Binder design against a Thiocapsa hydrolase

The target is 1,4-dihydroxy-2-naphthoyl-CoA hydrolase from Thiocapsa.

Target sequence: MDPNRFAYTFSVRLHDTDAAGRLFFGHLFRHAHDAYEAFMAQAGLPLERLIREGELLLPLVHAEADYHRPLCQGDRVQISLAIEEIRTRSFAVGYRFETQDGTLAATAKTVHLQINRDGSPASCLSDGILDAIHPYTQNRPQ

Starting minibinder sequence: NDEEEEERILEFILRFGDKSGTIELRMIFRKKKGEKQWEIKRVVGTAIGDDEDVISSFAAEVQRLTSSLLDYANKFFN

Here is the predicted structure of the unmutated complex.
């Protein structure tokens, strides 16, 4: 088993689409967030627990997406999640949306910043966060 | 033929903010040669917020602005 892989699956439902049956473009980010939440839970840091009990917050400070092909009602989509970058106080998450025929329909990237609960800057990412995300970094030996 | 594969690009930069923060949203649309309508190519946004609802609001705003900007692009840049 490759411990640096996380995948999340969803189906494009009719309520998820416009009149032409195409996934609402903004909903790409909702599904990316679902994958991120599931990933953090599997990695041992469920976001709801972190927010409720923790001394830190992880606000989203950047998001982007590239749209290559429409996602349509009835498509079964796999999101492949990887940690693209780890910085002193932030990390970037990458998402690849593939339909069941292997077509890459879209990509997304989000950047999450660690701050203290009072809103002040964190000195660094906590060890708990690093332990959770580091195994899922893209394989680029440096 | 390479000339038939060129695409046209429109980029819109929108900024929203108050004293607590600024959100910059950059929306990029393309029209491929031979296509009748513009389509979304890429969206990039920077948000300063602590609330999980920021992602939900961002998704809704991206969808609403995409529709408006596509209508504009198709009306004035076709």
């Amino acid at each position: 088993m490759d411990p640096n892989r996380f995948a999340y699956t969803f189906s494009v439902r009719l309520h998820d689409t416009d009149a032409a049956g195409r996934l609402f473009f903004g909903h790409l980010f909702r599904h990316a967030h679902d994958a991120y939440e599931a990933f953090m839970a599997q990695a041992g840091l469920p976001l709801e627990r972190l927010i409720r009990e923790g001394e830190l917050l992880l606000p989203l400070v950047h998001a982007e997406a590239d749209y290559h092909r429409p996602l349509c009602q009835g498509d079964r989509v796999q999101i492949s999640l990887a940690i693209e970058e780890i910085r002193t106080r932030s990390f970037a998450v990458g998402y690849r949306f593939e339909t069941q025929d292997g077509t890459l329909a879209a990509t997304a990237k989000t950047v999450h910043l660690q701050i203290n609960r009072d809103g002040s800057p964190a000195s660094c990412l906590s060890d708990g966060i690093l332990d959770a995300i580091h195994p899922y970094t893209q394989n680029r030996p440096q | 033929n390479d000339e038939e594969e060129e695409e046209r690009i429109l980029e819109f930069i929108l900024r929203f903010g108050d004293k607590s923060g600024t959100i910059e949203l950059r929306m990029i649309f393309r029209k491929k040669k031979g296509e009748k309508q513009w389509e979304i190519k890429r969206v990039v946004g920077t948000a300063i917020g602590d609330d999980e609802d920021v992602i939900s609001s961002f998704a809704a705003e991206v969808q609403r602005l995409t529709s408006s900007l596509l209508d504009y692009a198709n009306k004035f840049f076709n």

Every structure and outcome here is computed from a predicted interface, and none is measured.

Step 1. What is the predicted effect on binding of the binder replacements Thr46Gln/Gly49Leu/Ala59Ser/Thr66Tyr?

Result: Negative. In the binder's helix, Tyr66 reaches target Phe24 as well as Phe25, but polar Ser59 gives up alanine's packing against target Gly26 and Arg30. Gln46 keeps a hydrogen bond to target His62, and loop position 49 stays clear. The binder shifts and sheds other nonpolar contacts, which may outweigh the gains. The starting design remains the parent, the best design so far, on which each step builds.

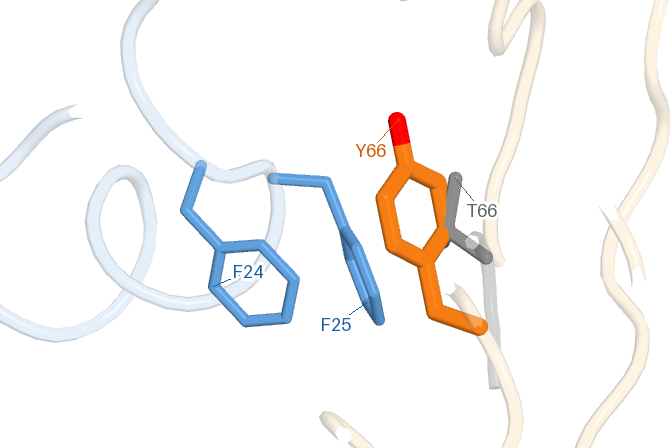
Thr66Tyr beside target Phe24 and Phe25, with the old side chain gray, the new one orange and target residues blue. Here and below, any dashes link polar atoms that lie close in one sampled model; the text goes by what most predictions agree on, which may be fewer bonds.

Step 2. Would the Lys32Arg/Asp53Val/Val54Asp/Thr66Ile variant be a stronger or a weaker candidate for binding?

Result: Much stronger, the prediction suggests. Positions 32, 53 and 54 previously made no lasting contact. Now Arg32, on the binder's second strand, hydrogen-bonds to the backbone of target His68. In the loop before the helix, Val53 grazes the target and Asp54 lies against its Pro59 and Leu60. Binder Ile55 gains a backbone bond to target Leu60, while Ile66 offers target Phe25 a greasier partner than threonine. The gain plausibly comes from securing both ends of the target's strand. All four replacements pass into the new parent.

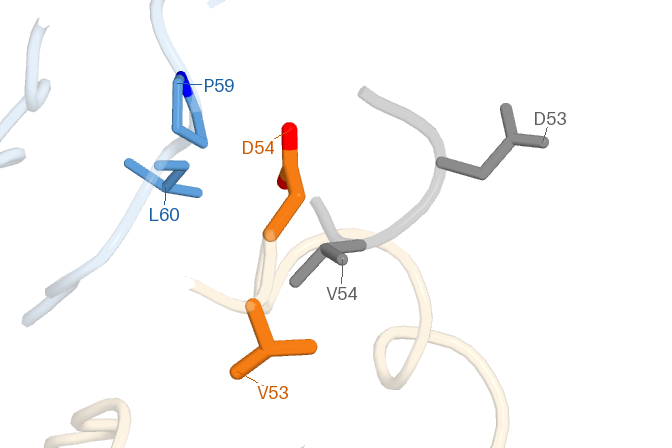
Val54Asp and Asp53Val near target Pro59 and Leu60, with the old binder laid onto the new pose.

Step 3. Is predicted binding lost with Ile40Asp/Lys41Gly/Val44Ala/Asp54Val?

Result: Yes, it declines sharply. The parent's third strand pairs with the target's, with Ile40 against target Phe25 and Tyr67, Lys41 backbone-bonded to Tyr67, and Val44 against Glu64. The variant docks differently, with all four positions out of contact. A charge facing two aromatic rings is a likely liability.

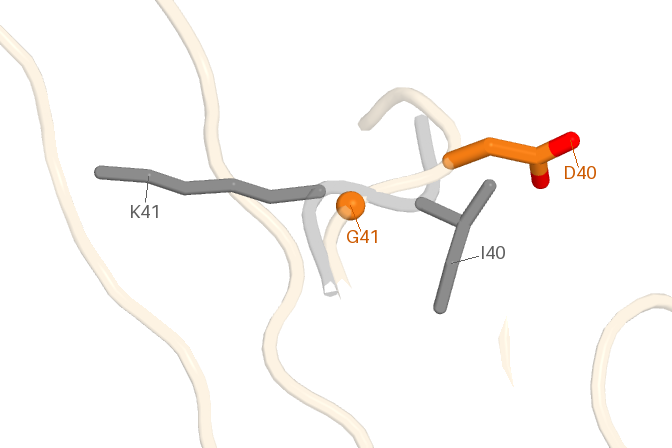
Ile40Asp and Lys41Gly, with the old binder laid onto the new pose and no target residue near enough to draw.

Step 4. How is Arg42Pro/Ile55Met expected to affect binding?

Result: Negatively. Binder Arg42 forms salt bridges with target Glu64 and Asp66, and Ile55 rests on target Leu60, Val61 and His62. Neither replacement touches the target in the altered pose. Proline removes the charge and, lacking an amide hydrogen, probably disturbs the strand too.

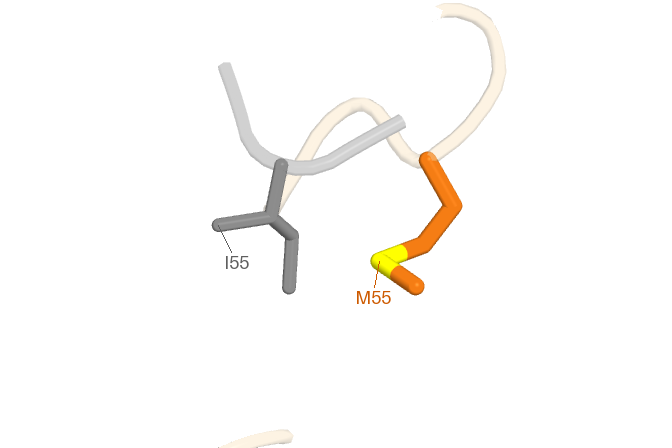
Ile55Met, with the old binder laid onto the new pose and no target residue in range.

Step 5. Does Arg32Glu/Ala47Gly/Gln63His/Ile66Phe make a stronger or a weaker candidate?

Result: Far weaker, as modelled. The binder adopts another pose, losing the bond from Arg32 to target His68, the pairing of Ala47 with target Val61, and the helix contacts of Gln63 and Ile66 around target Phe25. Glutamate cannot donate arginine's hydrogen bond, but too many anchors change to blame one.

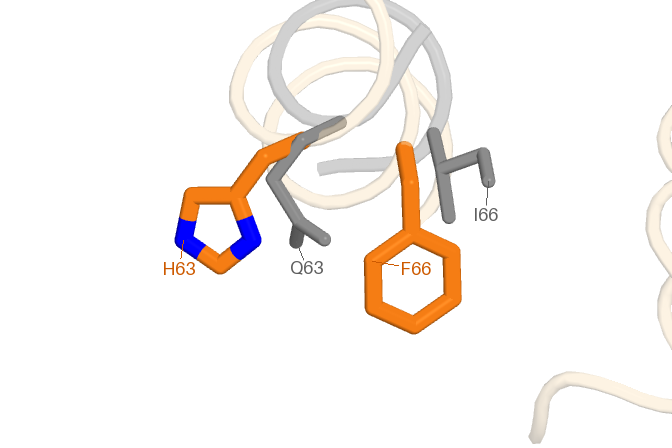
Gln63His and Ile66Phe, with the old binder laid onto the new pose and no target residue nearby.

Step 6. Does the model predict a loss of binding with Ile40Phe/Lys41Ile/Glu52Asp/Gln63Glu?

Result: Yes, a large one. All four positions leave the target as the binder docks elsewhere. Gln63 had packed against target Phe24 and Phe25 and bonded to the backbone of Gly26, where a negative charge may be unwelcome. Phenylalanine may also be too bulky for the place Ile40 fills.

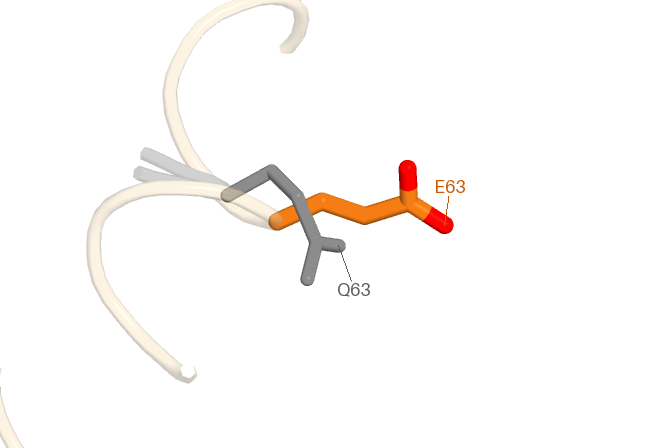
Gln63Glu, with the old binder laid onto the new pose and no target residue close enough to show.

Step 7. What is the computed effect of Ala47Phe/Asp54Trp on binding?

Result: Strongly negative. Phe47 keeps alanine's backbone bond to target Val61 and spreads across target residues 60 to 63. However, Trp54 loses aspartate's contacts, and binder Ile55 moves toward target Phe29 and His33, surrendering its backbone bond to Leu60. The ring at 47 seems to take the space Ile55 occupied.

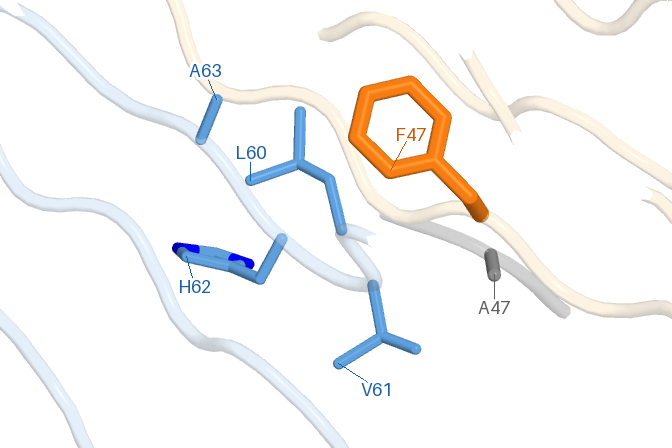
Ala47Phe with target Leu60, Val61, His62 and Ala63.

Step 8. Would Val43Trp/Gly45Ser/Glu52Leu/Ile55Val be expected to bind more strongly or more weakly?

Result: More weakly, it seems. On the pairing strand, Trp43 adds packing against target Ala63 and Ala65 and a hydrogen bond to Tyr67, while Ser45 keeps its backbone bond. Leu52 settles against target Ile115, and Val55 retains isoleucine's partners. These contacts do not explain the decline.

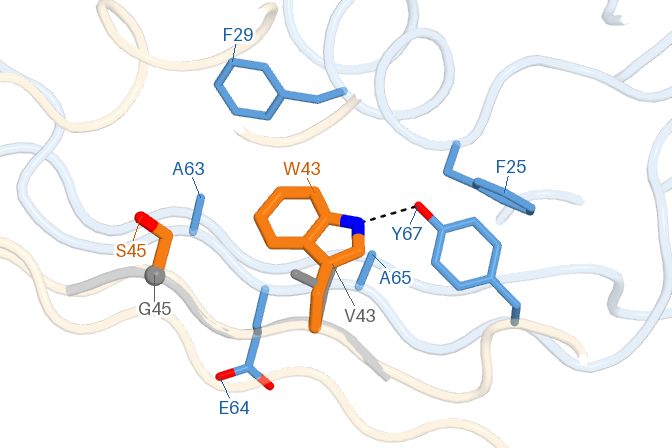
Val43Trp and Gly45Ser with target Phe25, Phe29, Ala63 to Ala65 and Tyr67.

Step 9. Is binding lost in the prediction for Arg42Val/Val53Ala?

Result: Yes, it falls steeply. The model finds no reliable placement for the binder, so new contacts cannot be read. Binder Val53 only brushed the target, whereas Arg42 bridged target Glu64 and Asp66, making the missing positive charge the likelier cause.

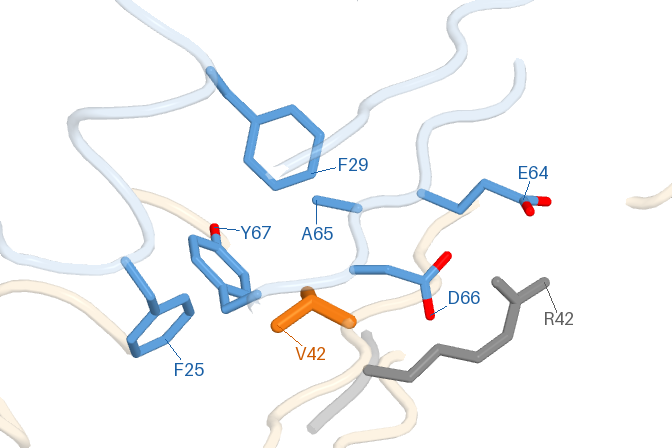
Arg42Val with target Phe25, Phe29 and Glu64 to Tyr67.

Step 10. What effect on binding is predicted for Ile55Val/Gln63Thr?

Result: A negative one. Thr63 still reaches target Phe24 and Gly26, but not Phe25. Val55 leaves the target's strand for His33, and binder Val53 takes over the backbone bond to Leu60 as Asp54 disengages. Valine stayed in place in step 8, so shortening this side chain does not by itself force the rearrangement.

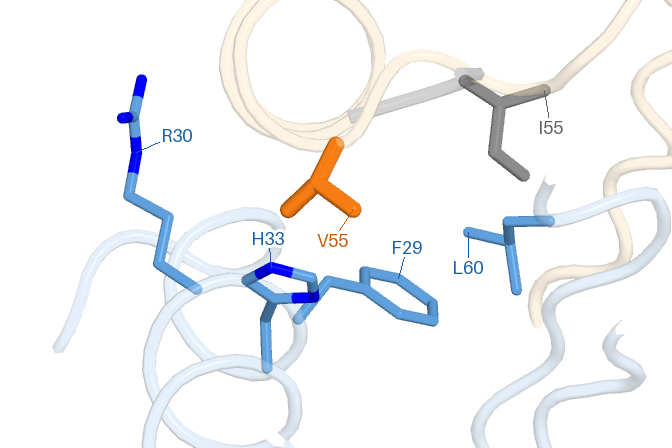
Ile55Val with target Phe29, Arg30, His33 and Leu60, the old binder laid onto the new pose.

Step 11. Is Ile40Leu/Arg42Gln a stronger or a weaker candidate than the parent?

Result: Weaker, by prediction. Leu40 meets the same target rings as isoleucine, but neutral Gln42 trades two salt bridges for a hydrogen bond to target Asp66. Binder Arg30 and Arg32 also release target His68. This again suggests that the acidic pair prefers a positive partner.

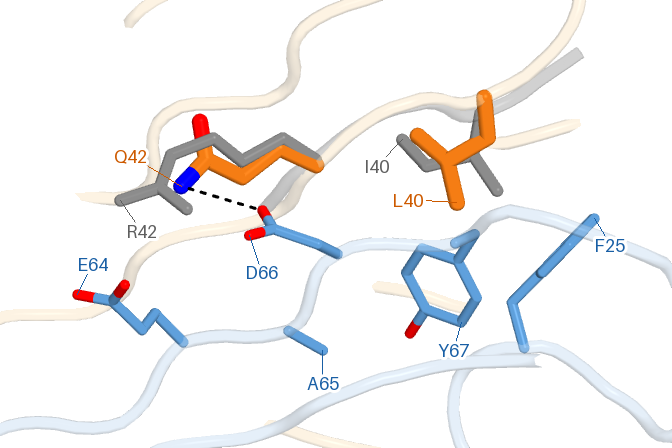
Arg42Gln and Ile40Leu with target Phe25 and Glu64 to Tyr67.

Step 12. Does modelled binding drop with Ile40Pro/Gln63Met?

Result: Yes, greatly. Pro40 still touches target Phe25 and Tyr67, though proline fits poorly in strands. Met63 lies against target Phe24 and Gly26 but cannot make glutamine's hydrogen bond, and binder Leu70 loses target Phe25. Either replacement could be responsible.

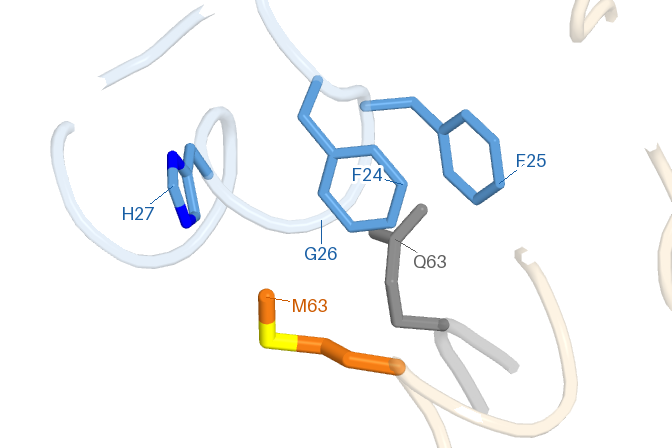
Gln63Met with target Phe24, Phe25, Gly26 and His27.

Step 13. What is the predicted effect of Gly45Ile/Glu52Gly on binding?

Result: Positive. Ile45 makes the same backbone bond to target Ala63 as glycine, and loop residue 52 still only skims the target. New contacts therefore offer little explanation. Beta-branched isoleucine favors a strand far more than glycine does and may steady the pairing, while Gly52 may ease the loop's turn. Both are carried into the new parent.

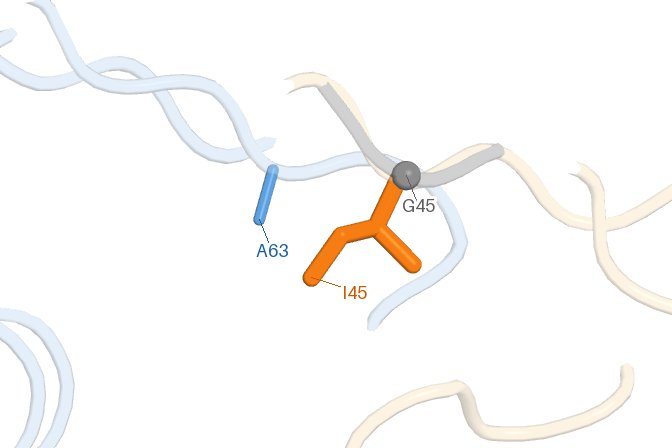
Gly45Ile beside target Ala63.

Step 14. Would Phe16Ile/Ile40Val make a stronger or a weaker candidate?

Result: Neither; it seems equivalent in the model. Position 16, on the binder's first strand, is away from the target either way. Val40 keeps target Tyr67 and also touches Phe25, so a smaller branched side chain appears adequate. The parent is kept.

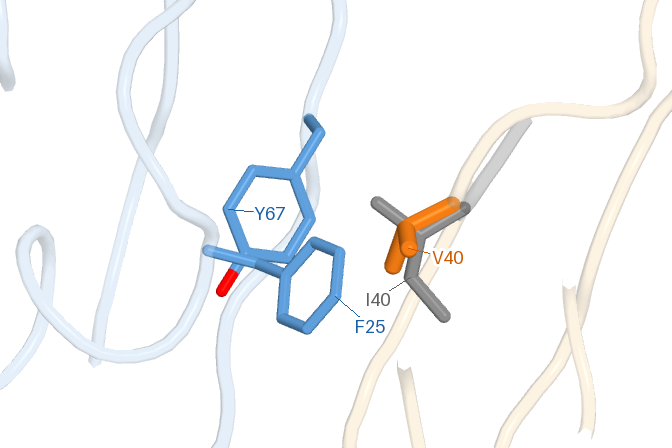
Ile40Val with target Phe25 and Tyr67.

Step 15. Is predicted binding lost with Lys41Gly/Ile45Val?

Result: No, it is preserved, and the parent stays. Both positions keep their backbone bonds, to target Tyr67 and Ala63 respectively. Valine shares isoleucine's taste for strands, and the lysine side chain appears dispensable, so Gly41 alone is unlikely to explain step 3.

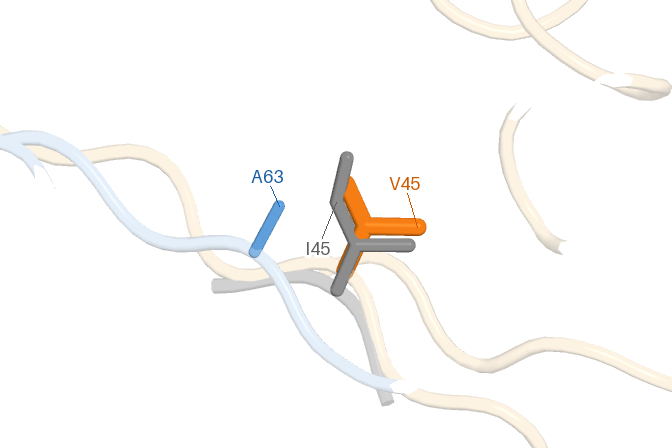
Ile45Val beside target Ala63.

Step 16. How does Arg32Lys/Gln37Glu/Val53Asp/Asp54Val affect computed binding?

Result: Very negatively. Three of the step 2 replacements are reversed, and position 37 remains out of contact. Lys32 misses target His68, Val54 moves to target Val61, and binder Ile55 loses its bond to Leu60 as the pose shifts. Ile66 is still present, suggesting that it cannot supply the earlier gain alone.

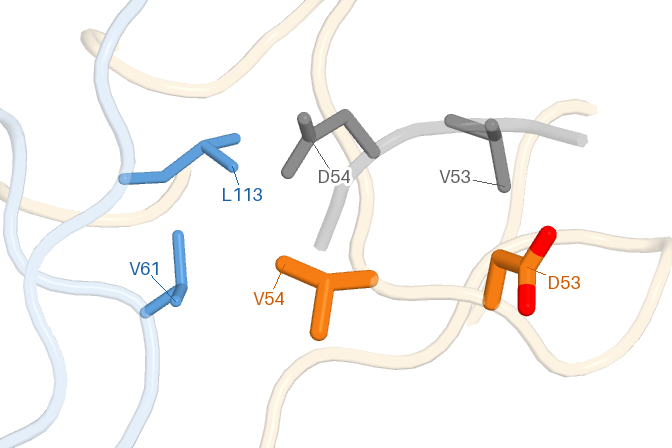
Asp54Val and Val53Asp near target Val61 and Leu113, with the old binder laid onto the new pose.

Step 17. Would Ile40Phe/Ile45Tyr be a stronger or a weaker candidate?

Result: Much weaker, the model suggests. The binder shifts, position 40 leaves target Tyr67, and position 45 no longer pairs with target Ala63. Binder Arg30 and Arg32 lose their hydrogen bonds as well. Large rings may crowd the strand pairing, consistent with Phe40 in step 6.

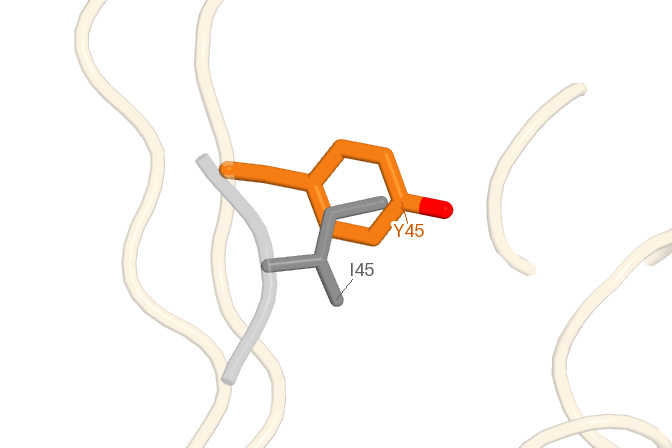
Ile45Tyr, with the old binder laid onto the new pose and no target residue within reach.

Step 18. Is binding expected to fall with Ile45Ala/Val53Asp/Asp54Val/Ile55Arg?

Result: Yes, considerably. Ala45 still pairs with target Ala63, Asp53 touches target Pro59, and Val54 takes over the backbone bond to Leu60. Arg55, however, makes none of isoleucine's contacts with target residues 60 to 63. A long charged side chain probably suits this largely nonpolar patch poorly.

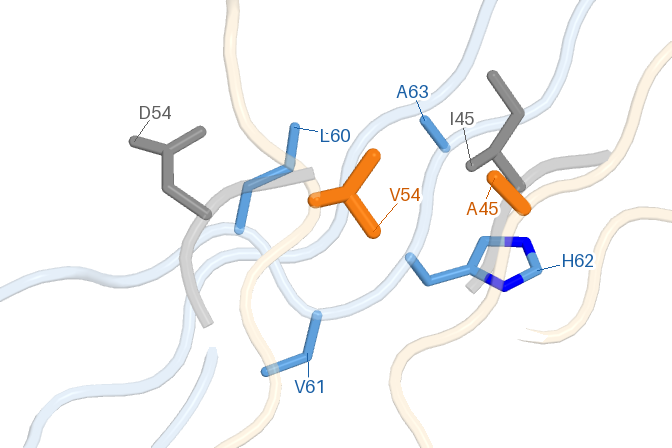
Asp54Val and Ile45Ala with target Leu60 to Ala63.

Step 19. What is the predicted effect of Ile40Val/Arg42Lys/Ile45Thr/Thr46Val on binding?

Result: Strongly negative. Lys42 keeps both salt bridges, Thr45 keeps its backbone bond, and Val40 was tolerated in step 14. The clearest loss is the hydrogen bond from binder Thr46 to target His62, which valine replaces with simple packing. The contacts do not fully account for so large a drop.

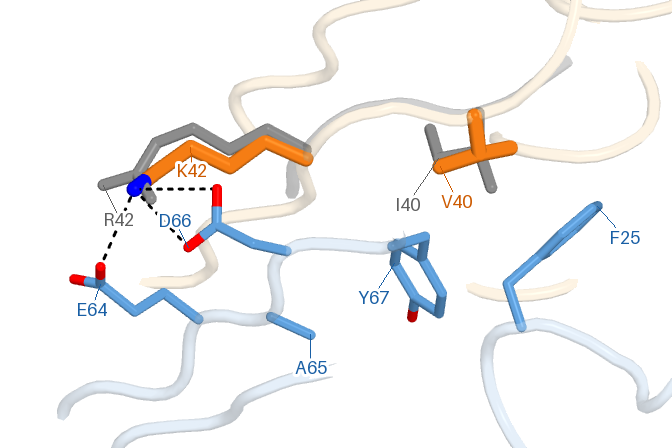
Arg42Lys and Ile40Val with target Phe25 and Glu64 to Tyr67.

The best design overall is that of step 13, carrying Lys32Arg/Gly45Ile/Glu52Gly/Asp53Val/Val54Asp/Thr66Ile. It has a confidently modelled interface and is predicted to bind far better than the start.

Final sequence: NDEEEEERILEFILRFGDKSGTIELRMIFRKRKGEKQWEIKRVVITAIGDDGVDISSFAAEVQRLISSLLDYANKFFN

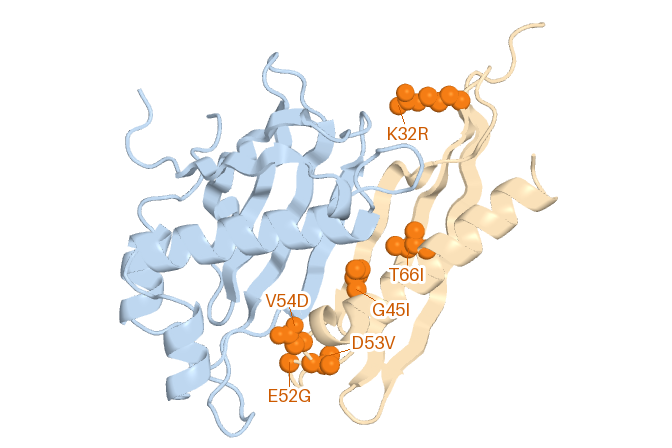
The whole final complex, with the target pale blue, the binder pale orange and side chains that differ from the start as orange spheres.

Above all, the predictions favor a binder strand paired with target Val61 to Tyr67, through the backbones of binder residues 41, 43, 45 and 47. Along it they favor isoleucine or valine at 40 and 45, a small side chain at 47, Arg42 facing target Glu64 and Asp66, and Thr46 bonding to target His62. At one end, binder Arg30 and Arg32 hold the target backbone at Tyr67 and His68. At the other, the Val53 and Asp54 loop accompanies Ile55 lying against target Leu60 to Ala63. In the helix, Gln63 and Ile66 cover target Phe24 and Phe25.

Because replacements came in groups, these individual preferences are inferences. The predictions disfavor proline in the pairing strand, bulky rings at 40, 43, 45 or 47, a neutral residue at 42, and a charge at 40 or 55. Even apparently conservative replacements or added contacts can accompany weaker predicted binding.